Mutating a nanobody against a HicB-like antitoxin

A phenylalanine on a beta strand lies at the heart of this site on a HicB-like antitoxin domain-containing protein from the Microgenomates group. All structures and binding outcomes here were computed, and none came from an assay.

Target sequence: MDTRVHSYRVIIEKESQKKGFVYVAYAPTLGISDFGKTIDEAVKNIEKAIKLFLETLIELKKPIPDPDSDEYFVTTSKVKILSSAV

Starting nanobody: EVQLVESGGGLVQAGGSLGLSCSASGLALLFNLNGWYRQAPGKQREFVARISPSGSTYYADTVKGRFTISRDNAKNTVYLQMNSLKPEDTAVYYCSSSYRFAADYWGQGTLVTVSS

This is the structural model for those sequences.
Amino acid sequence: MDTRVHSYRVIIEKESQKKGFVYVAYAPTLGISDFGKTIDEAVKNIEKAIKLFLETLIELKKPIPDPDSDEYFVTTSKVKILSSAV
Amino acid sequence: EVQLVESGGGLVQAGGSLGLSCSASGLALLFNLNGWYRQAPGKQREFVARISPSGSTYYADTVKGRFTISRDNAKNTVYLQMNSLKPEDTAVYYCSSSYRFAADYWGQGTLVTVSS
Repeated sequence: MDTRVHSYRVIIEKESQKKGFVYVAYAPTLGISDFGKTIDEAVKNIEKAIKLFLETLIELKKPIPDPDSDEYFVTTSKVKILSSAV
Repeated sequence: EVQLVESGGGLVQAGGSLGLSCSASGLALLFNLNGWYRQAPGKQREFVARISPSGSTYYADTVKGRFTISRDNAKNTVYLQMNSLKPEDTAVYYCSSSYRFAADYWGQGTLVTVSS
């Protein structure tokens, strides 16, 4: 059996538009993105996009980028600096 | 080097059809928000159509029902099929790839001329 789960990190950002906003899902290791009107939709769309991208690489007999580590942490750092206002 | 290359432009009579192609130097470039824009002489570049990797499509009102955007992943190509062409569709057509939904990459354009 040669099936395996390929894990890739996804970053979701809210992007303002003329009417409301969308959620952009970006997979930095693969360099691909998709979007949705909700976080859940953006997650579903980028998962489909990742699958299609990997399947295309396999079809073209190209190497699949190594999966991302499952262990990672995200935090926010708040830093005060002096700035010349504009 | 990252490049988008359009092809398929030309002269066509009103009511006719024309298919445009957009190829990318790397596969990932066409797995972002990809689209077509156009610019007529003396006018601002305007949105025509876009497609996401998951298959969602959007069209400008002026082309809806006449134009179809599609993708062929194995050929690393995005297409714009233009039917029922009108003289006001005359423009240079540009392929785009929006990295993080900014139009970060553009092709050089292909000229479409629709004669009456």

Numbering is sequential along each chain, without an antibody scheme. That phenylalanine, the target's F35, initially met the binder's CDR1 and CDR2. CDR1 also reached the target's helix around F53, while CDR3 lay against its strand residues V24 and Y26. Each trial mutated the parent, meaning the best design so far. Mutated residues are always the binder's, and the partners they touch are the target's.

The first trial combined Y58N in CDR2 with Y99S in CDR3. Y58 had no steady partner, while Y99 touched and hydrogen-bonded to Y26. Predicted affinity rose, and the variant became the parent. In a shifted pose, N58 hydrogen-bonded to Q17 and met F35, S99 only grazed G31, and the binder's L27 left the helix. The smaller side chains may have allowed a better seating.

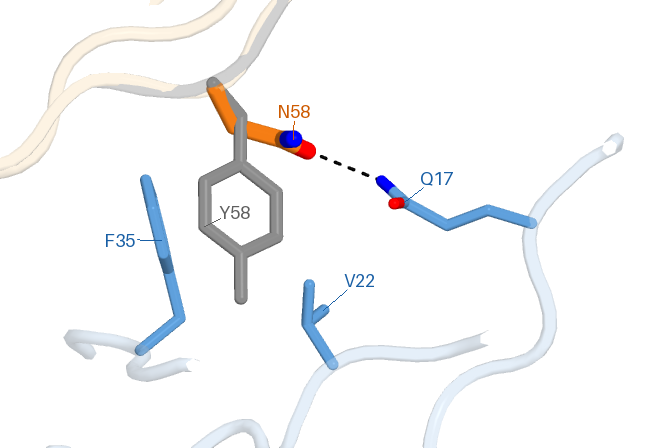
Y58N near the target's Q17, V22 and F35, with the old side chain gray, the new one orange and target residues blue. Throughout, dashed lines are the polar contacts of just the one model drawn; some don't hold up in repeat predictions, and the text doesn't count them.

Next came I51L, P53N and S54Y in CDR2. I51 brushed F35, P53 rested on A49, and S54 touched N45 and hydrogen-bonded to D34 through backbone and side chain. Modelled binding deteriorated sharply, and no reliable pose emerged. Tyrosine may have been too bulky for the serine's place.

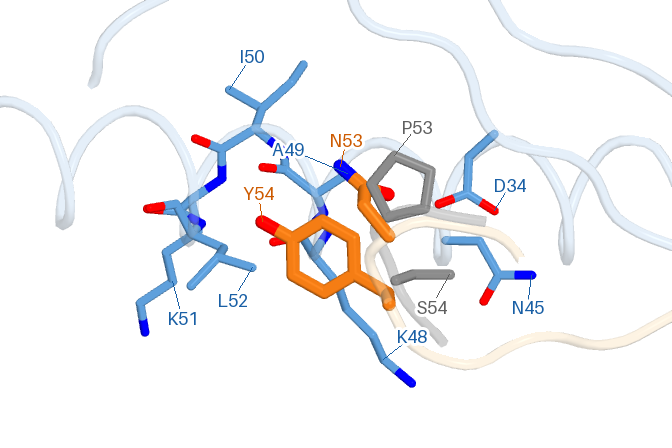
S54Y and P53N near the target's D34, N45, K48 and A49.

R50M and S56D changed two CDR2 residues lying against F35. R50 also formed a salt bridge with E15, and S56 a hydrogen bond with N45. The variant was flagged as probably far looser than the parent and could not be placed with confidence. Removing a positive charge and adding a negative one plausibly suited this acidic region poorly.

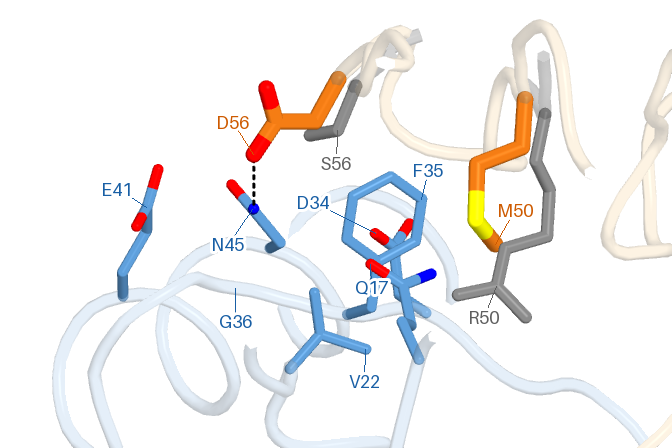
S56D and R50M near the target's D34, F35, E41 and N45.

L30R, S56A and F101L altered one residue in each CDR. L30 touched L52, S56 met F35 and N45, and F101 lay on Y26. The predicted effect was an improvement, and all three were carried forward. R30 skimmed L52 and T56, A56 kept F35, and L101 moved to V24. The hydrogen bond to N45 seemed dispensable, but the contacts did not explain the gain.

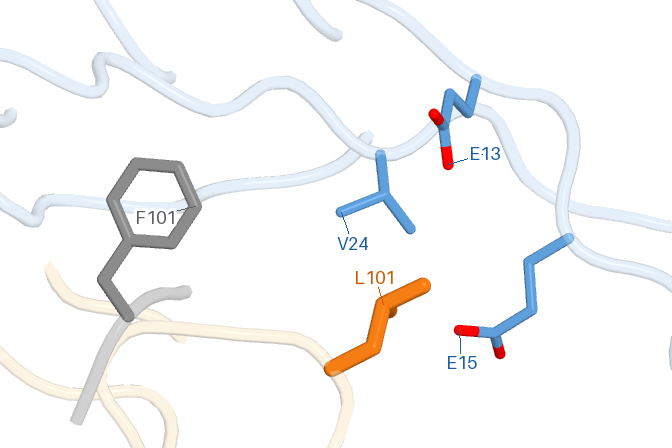
F101L near the target's E13, E15 and V24.

R50S, S54H and T57I replaced the binder's partners for E15 and D34, plus a threonine that grazed F35. The variant was expected to come out far behind the parent, and its position was uncertain. Losing the salt bridge or crowding the serine's site could each have been responsible.

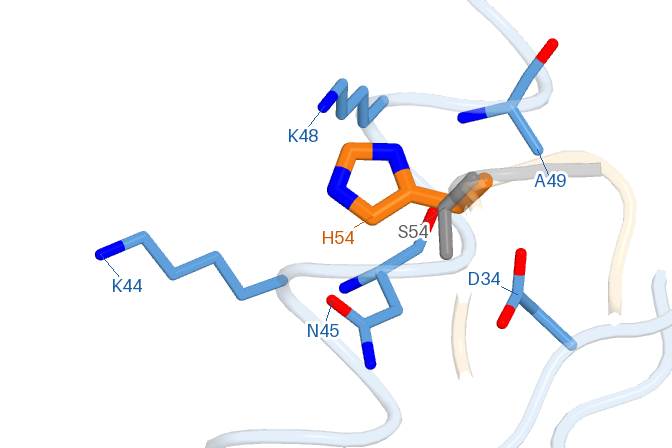
S54H near the target's D34, N45 and K48.

L33I and L101I swapped two leucines for their isomer. L33, in CDR1, touched S33 and F35, and L101 touched V24. The binder was predicted to remain about as able to bind, so the parent stayed. I33 kept both partners and I101 shifted to Y26, suggesting tolerance for similar hydrophobic shapes.

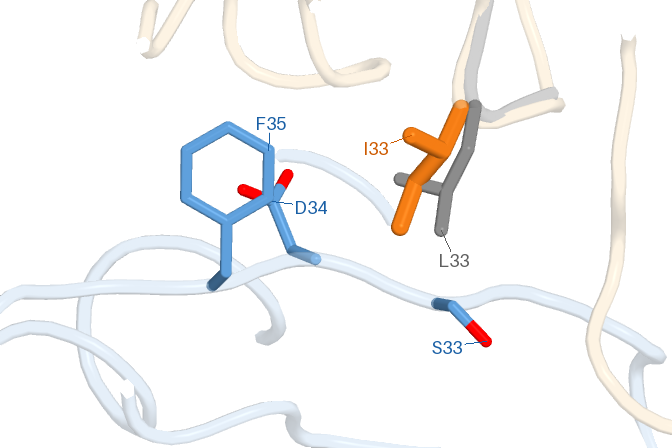
L33I beside the target's S33, D34 and F35.

P53H and N58W put aromatic rings where proline had met A49 and asparagine had met Q17 and F35. Predicted affinity fell steeply, leaving no trustworthy pose. Either ring may have needed more room than CDR2 had against the target.

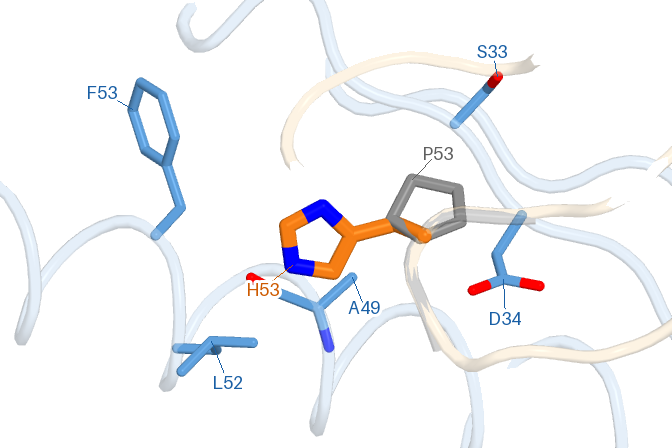
P53H near the target's D34, A49, L52 and F53.

N58R and R100Y replaced the hydrogen-bond partner of Q17 and a CDR3 arginine lying on Y26. Computed binding remained comparable, and the parent was retained. R58 lay along Q17, V22 and F35, while Y100 hydrogen-bonded to E13 and covered V24 and Y26. The added surface may merely have offset the lost bond to Q17.

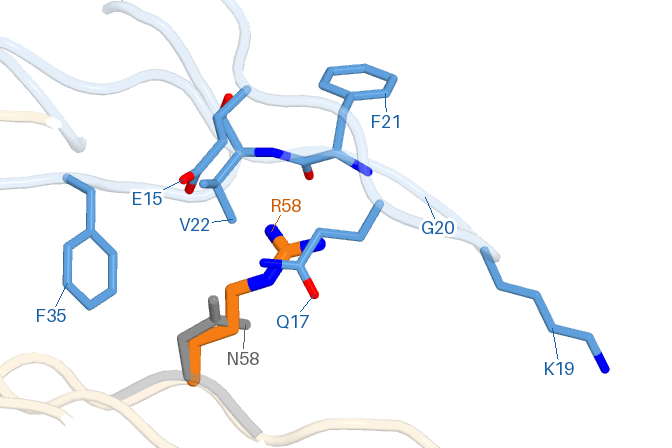
N58R near the target's E15, Q17, V22 and F35.

R100Y was tried again with A56K and N58K, whose parent residues both touched F35, with N58 also bonded to Q17. This variant was judged probably looser. K56 formed a salt bridge with E41, K58 bridged to E15 while still bonding to Q17, and Y100 behaved as before, but the binder's D61 left K19. Exposed salt bridges often fail to repay the cost of shedding water, which may have applied here.

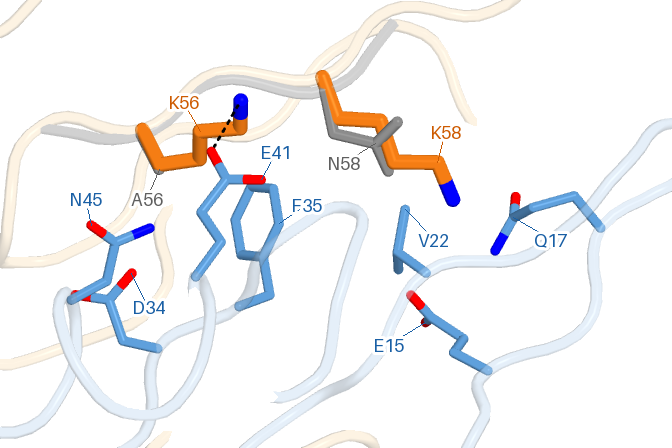
N58K and A56K near the target's E15, Q17, F35 and E41.

F31L and S54N came next. F31, in CDR1, rested on the helix residues L52, F53 and T56, while S54 bonded to D34 and touched N45 and K48. The predicted effect was a large reduction, without a dependable model of the complex. Leucine may have underfilled the helix patch, or asparagine overfilled the serine's site.

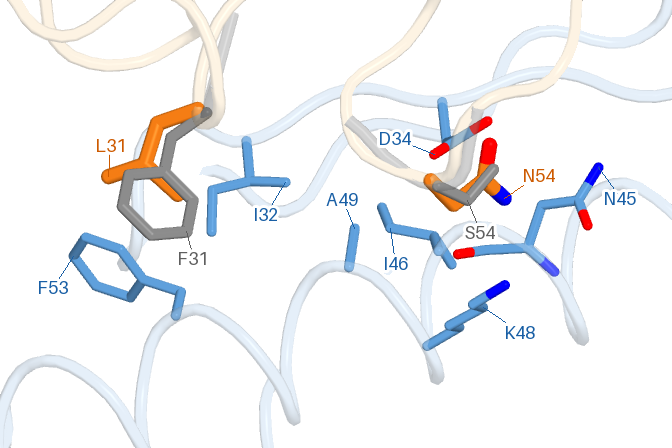
S54N and F31L near the target's D34, N45, K48 and F53.

L33D, N58T and R100S changed residues touching S33 and F35, Q17 and F35, and Y26, respectively. The variant was expected to fall far behind, and no convincing pose was found. Burying a carboxylate against F35 was one likely cost, since an aromatic face offers it no compensation.

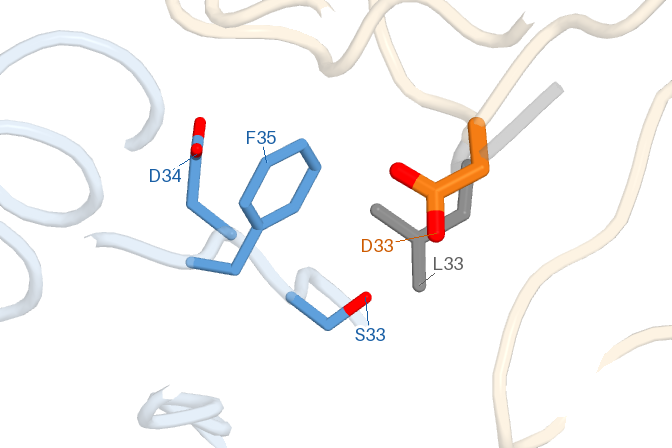
L33D beside the target's S33, D34 and F35.

F31Y, N58Q and S99L altered the helix contact, the partner of Q17, and a serine that by now touched G31 and made a backbone hydrogen bond to S33. The binder was predicted to be much less able to bind. Q58 kept its partners and L99 added Y26 and I32, but Y31 retained only F53. Its hydroxyl may have displaced the ring from a largely hydrophobic patch.

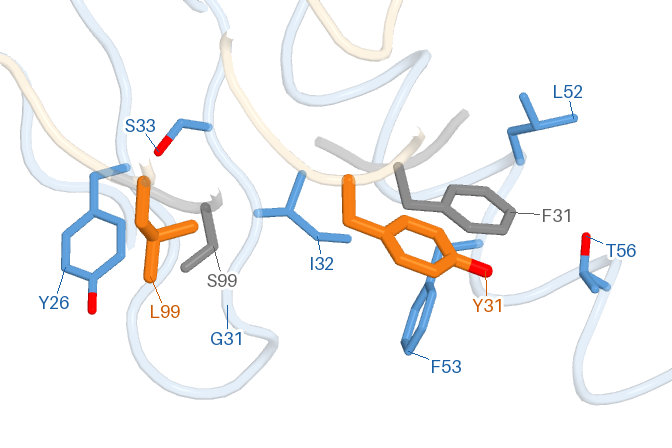
F31Y and S99L near the target's Y26, G31, L52, F53 and T56.

F31Y was then joined by T57S and S99D, at positions that grazed F35 and held G31 and S33. Predicted affinity dropped greatly. S57 changed little, D99 lost the backbone bond, and Y31 again gave up L52 and T56. The repetition cast suspicion on the tyrosine without isolating it.

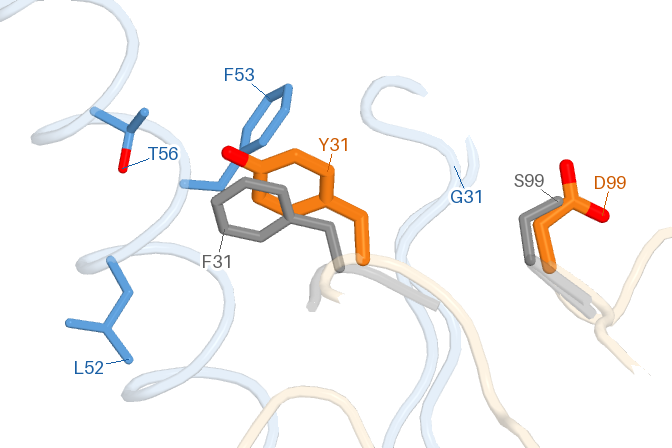
F31Y and S99D near the target's G31, L52, F53 and T56.

A56S, N58Y and S99Y restored three starting residues, replacing ones that touched F35, Q17, G31 and S33. Modelled binding deteriorated markedly. S56 regained N45 and the binder's R100 bridged to E13, but Y58 made no hydrogen bond to Q17, Y99 left G31, and the binder's F31 lost L52. As in the first trial, the two tyrosines appeared to fit less well than smaller residues.

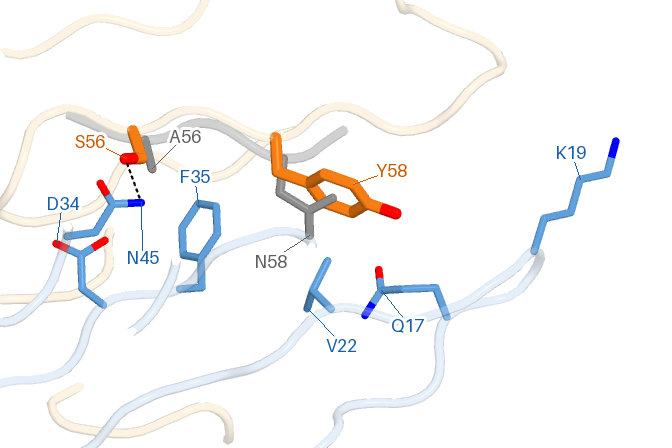
N58Y and A56S near the target's Q17, V22, F35 and N45.

R30Y, N58D and S99G replaced a light contact with L52 and T56, the amide beside Q17, and the serine at G31 and S33. The variant was flagged as probably much looser. Y30 only skimmed T56 and D58 kept Q17 and F35, but G99 lost the backbone bond. Glycine's flexibility or the new charge near E15 may have hurt.

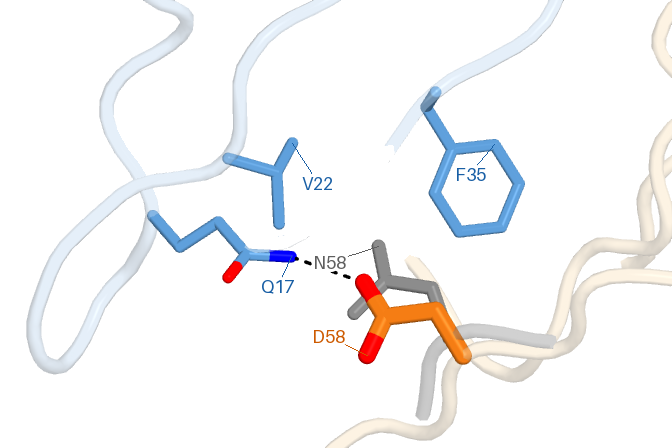
N58D near the target's Q17, V22 and F35.

F31L, L33N and S52T changed the helix contact, the leucine on S33 and F35, and a CDR2 serine that bonded to D34 and touched F35. The computed effect was a severe reduction, with the pose left unresolved. Weakening two hydrophobic contacts together offered a plausible cause.

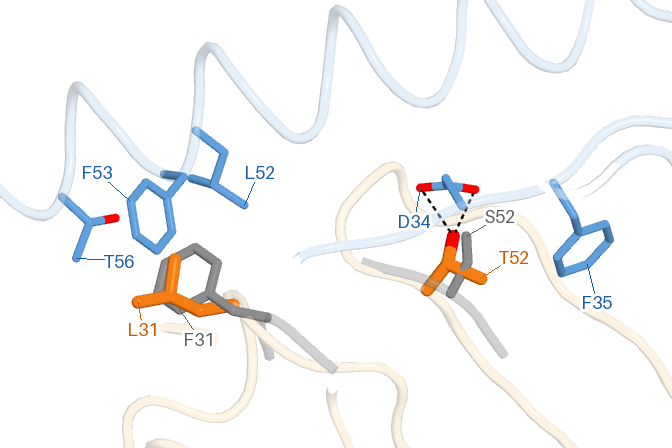
F31L and S52T near the target's D34, F35, L52 and F53.

P53T, T57I and N58E replaced residues resting on A49, grazing F35 and bonding to Q17. The variant was expected to trail the parent badly. T53 and I57 kept their partners, but E58 lost Q17, and the binder's F31 and D61 lost L52 and K19. Removing proline's rigidity or adding an acid near E15 could have unsettled CDR2.

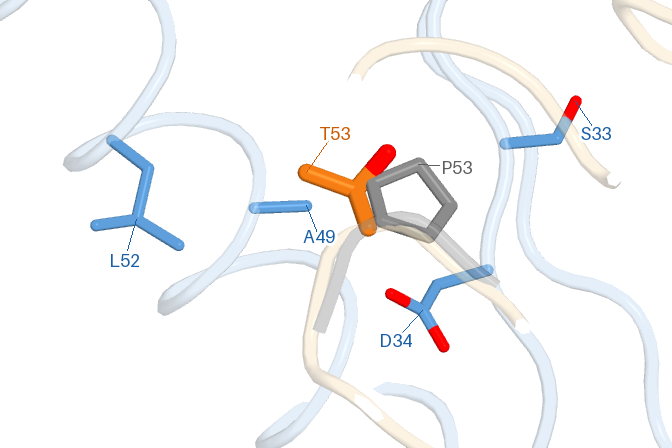
P53T near the target's S33, D34, A49 and L52.

S99V, L101F and A102E all lay in CDR3. S99 held G31 and S33, L101 touched V24, and A102 had no steady partner. The binder was predicted to be better able to bind, and this became the parent. V99 preserved the backbone bond, F101 spanned E15 and V24, and E102 stayed clear of the target. The binder's R100 bridged to E13, while its P53 left A49. Valine's preference for an extended backbone and the broader ring may both have helped.

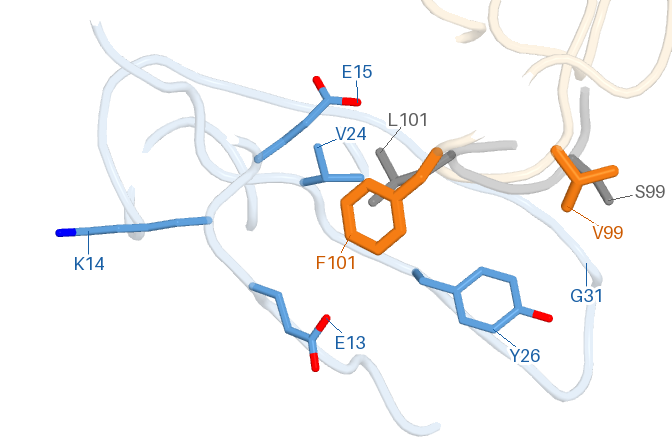
S99V and L101F near the target's E13, E15, V24, Y26 and G31.

L33F and S52T enlarged two residues touching F35, one also meeting S33 and the other bonded to D34. Predicted affinity fell sharply, and the binder could not be reliably positioned. Space around F35 was probably too limited for one or both.

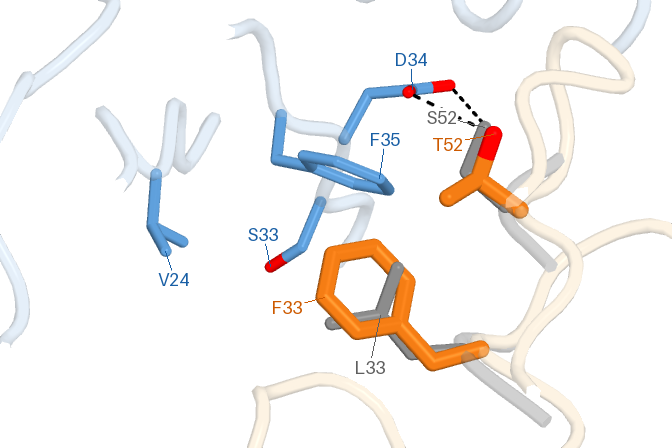
L33F and S52T near the target's S33, D34 and F35.

The best design overall was the S99V, L101F and A102E variant, with a confidently modelled interface and predicted binding far better than at the start. Its net mutations were L30R, S56A, Y58N, Y99V and A102E, as position 101 had returned to phenylalanine.

Final nanobody: EVQLVESGGGLVQAGGSLGLSCSASGLALRFNLNGWYRQAPGKQREFVARISPSGATNYADTVKGRFTISRDNAKNTVYLQMNSLKPEDTAVYYCSSSVRFEADYWGQGTLVTVSS

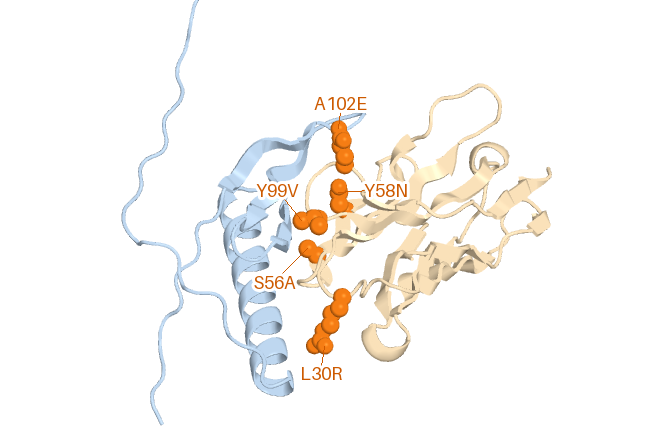
The final complex, with the target pale blue, the binder pale orange and side chains that differ from the start as orange spheres.

The predictions favored a binder that surrounded the target's F35 closely, using leucine or isoleucine at binder position 33, alanine at 56, and an asparagine at 58 that also bonded to Q17. They favored small serines at binder positions 52 and 54 for the target's D34, arginine at 50 for its E15, and phenylalanine at 31 for its helix patch of L52, F53 and T56. In CDR3, they favored a compact residue at 99 with a backbone bond to the target's S33, arginine or tyrosine at 100 over its Y26, and a hydrophobic side chain at 101 near its V24.

Since mutations always came in groups, the warnings remain inferences. The predictions argued against enlarging the binder's S52, P53 or S54, replacing its F31 or R50, making position 33 polar, or placing acids at 56 or 58. Extra contacts and salt bridges alone did not ensure better predicted binding.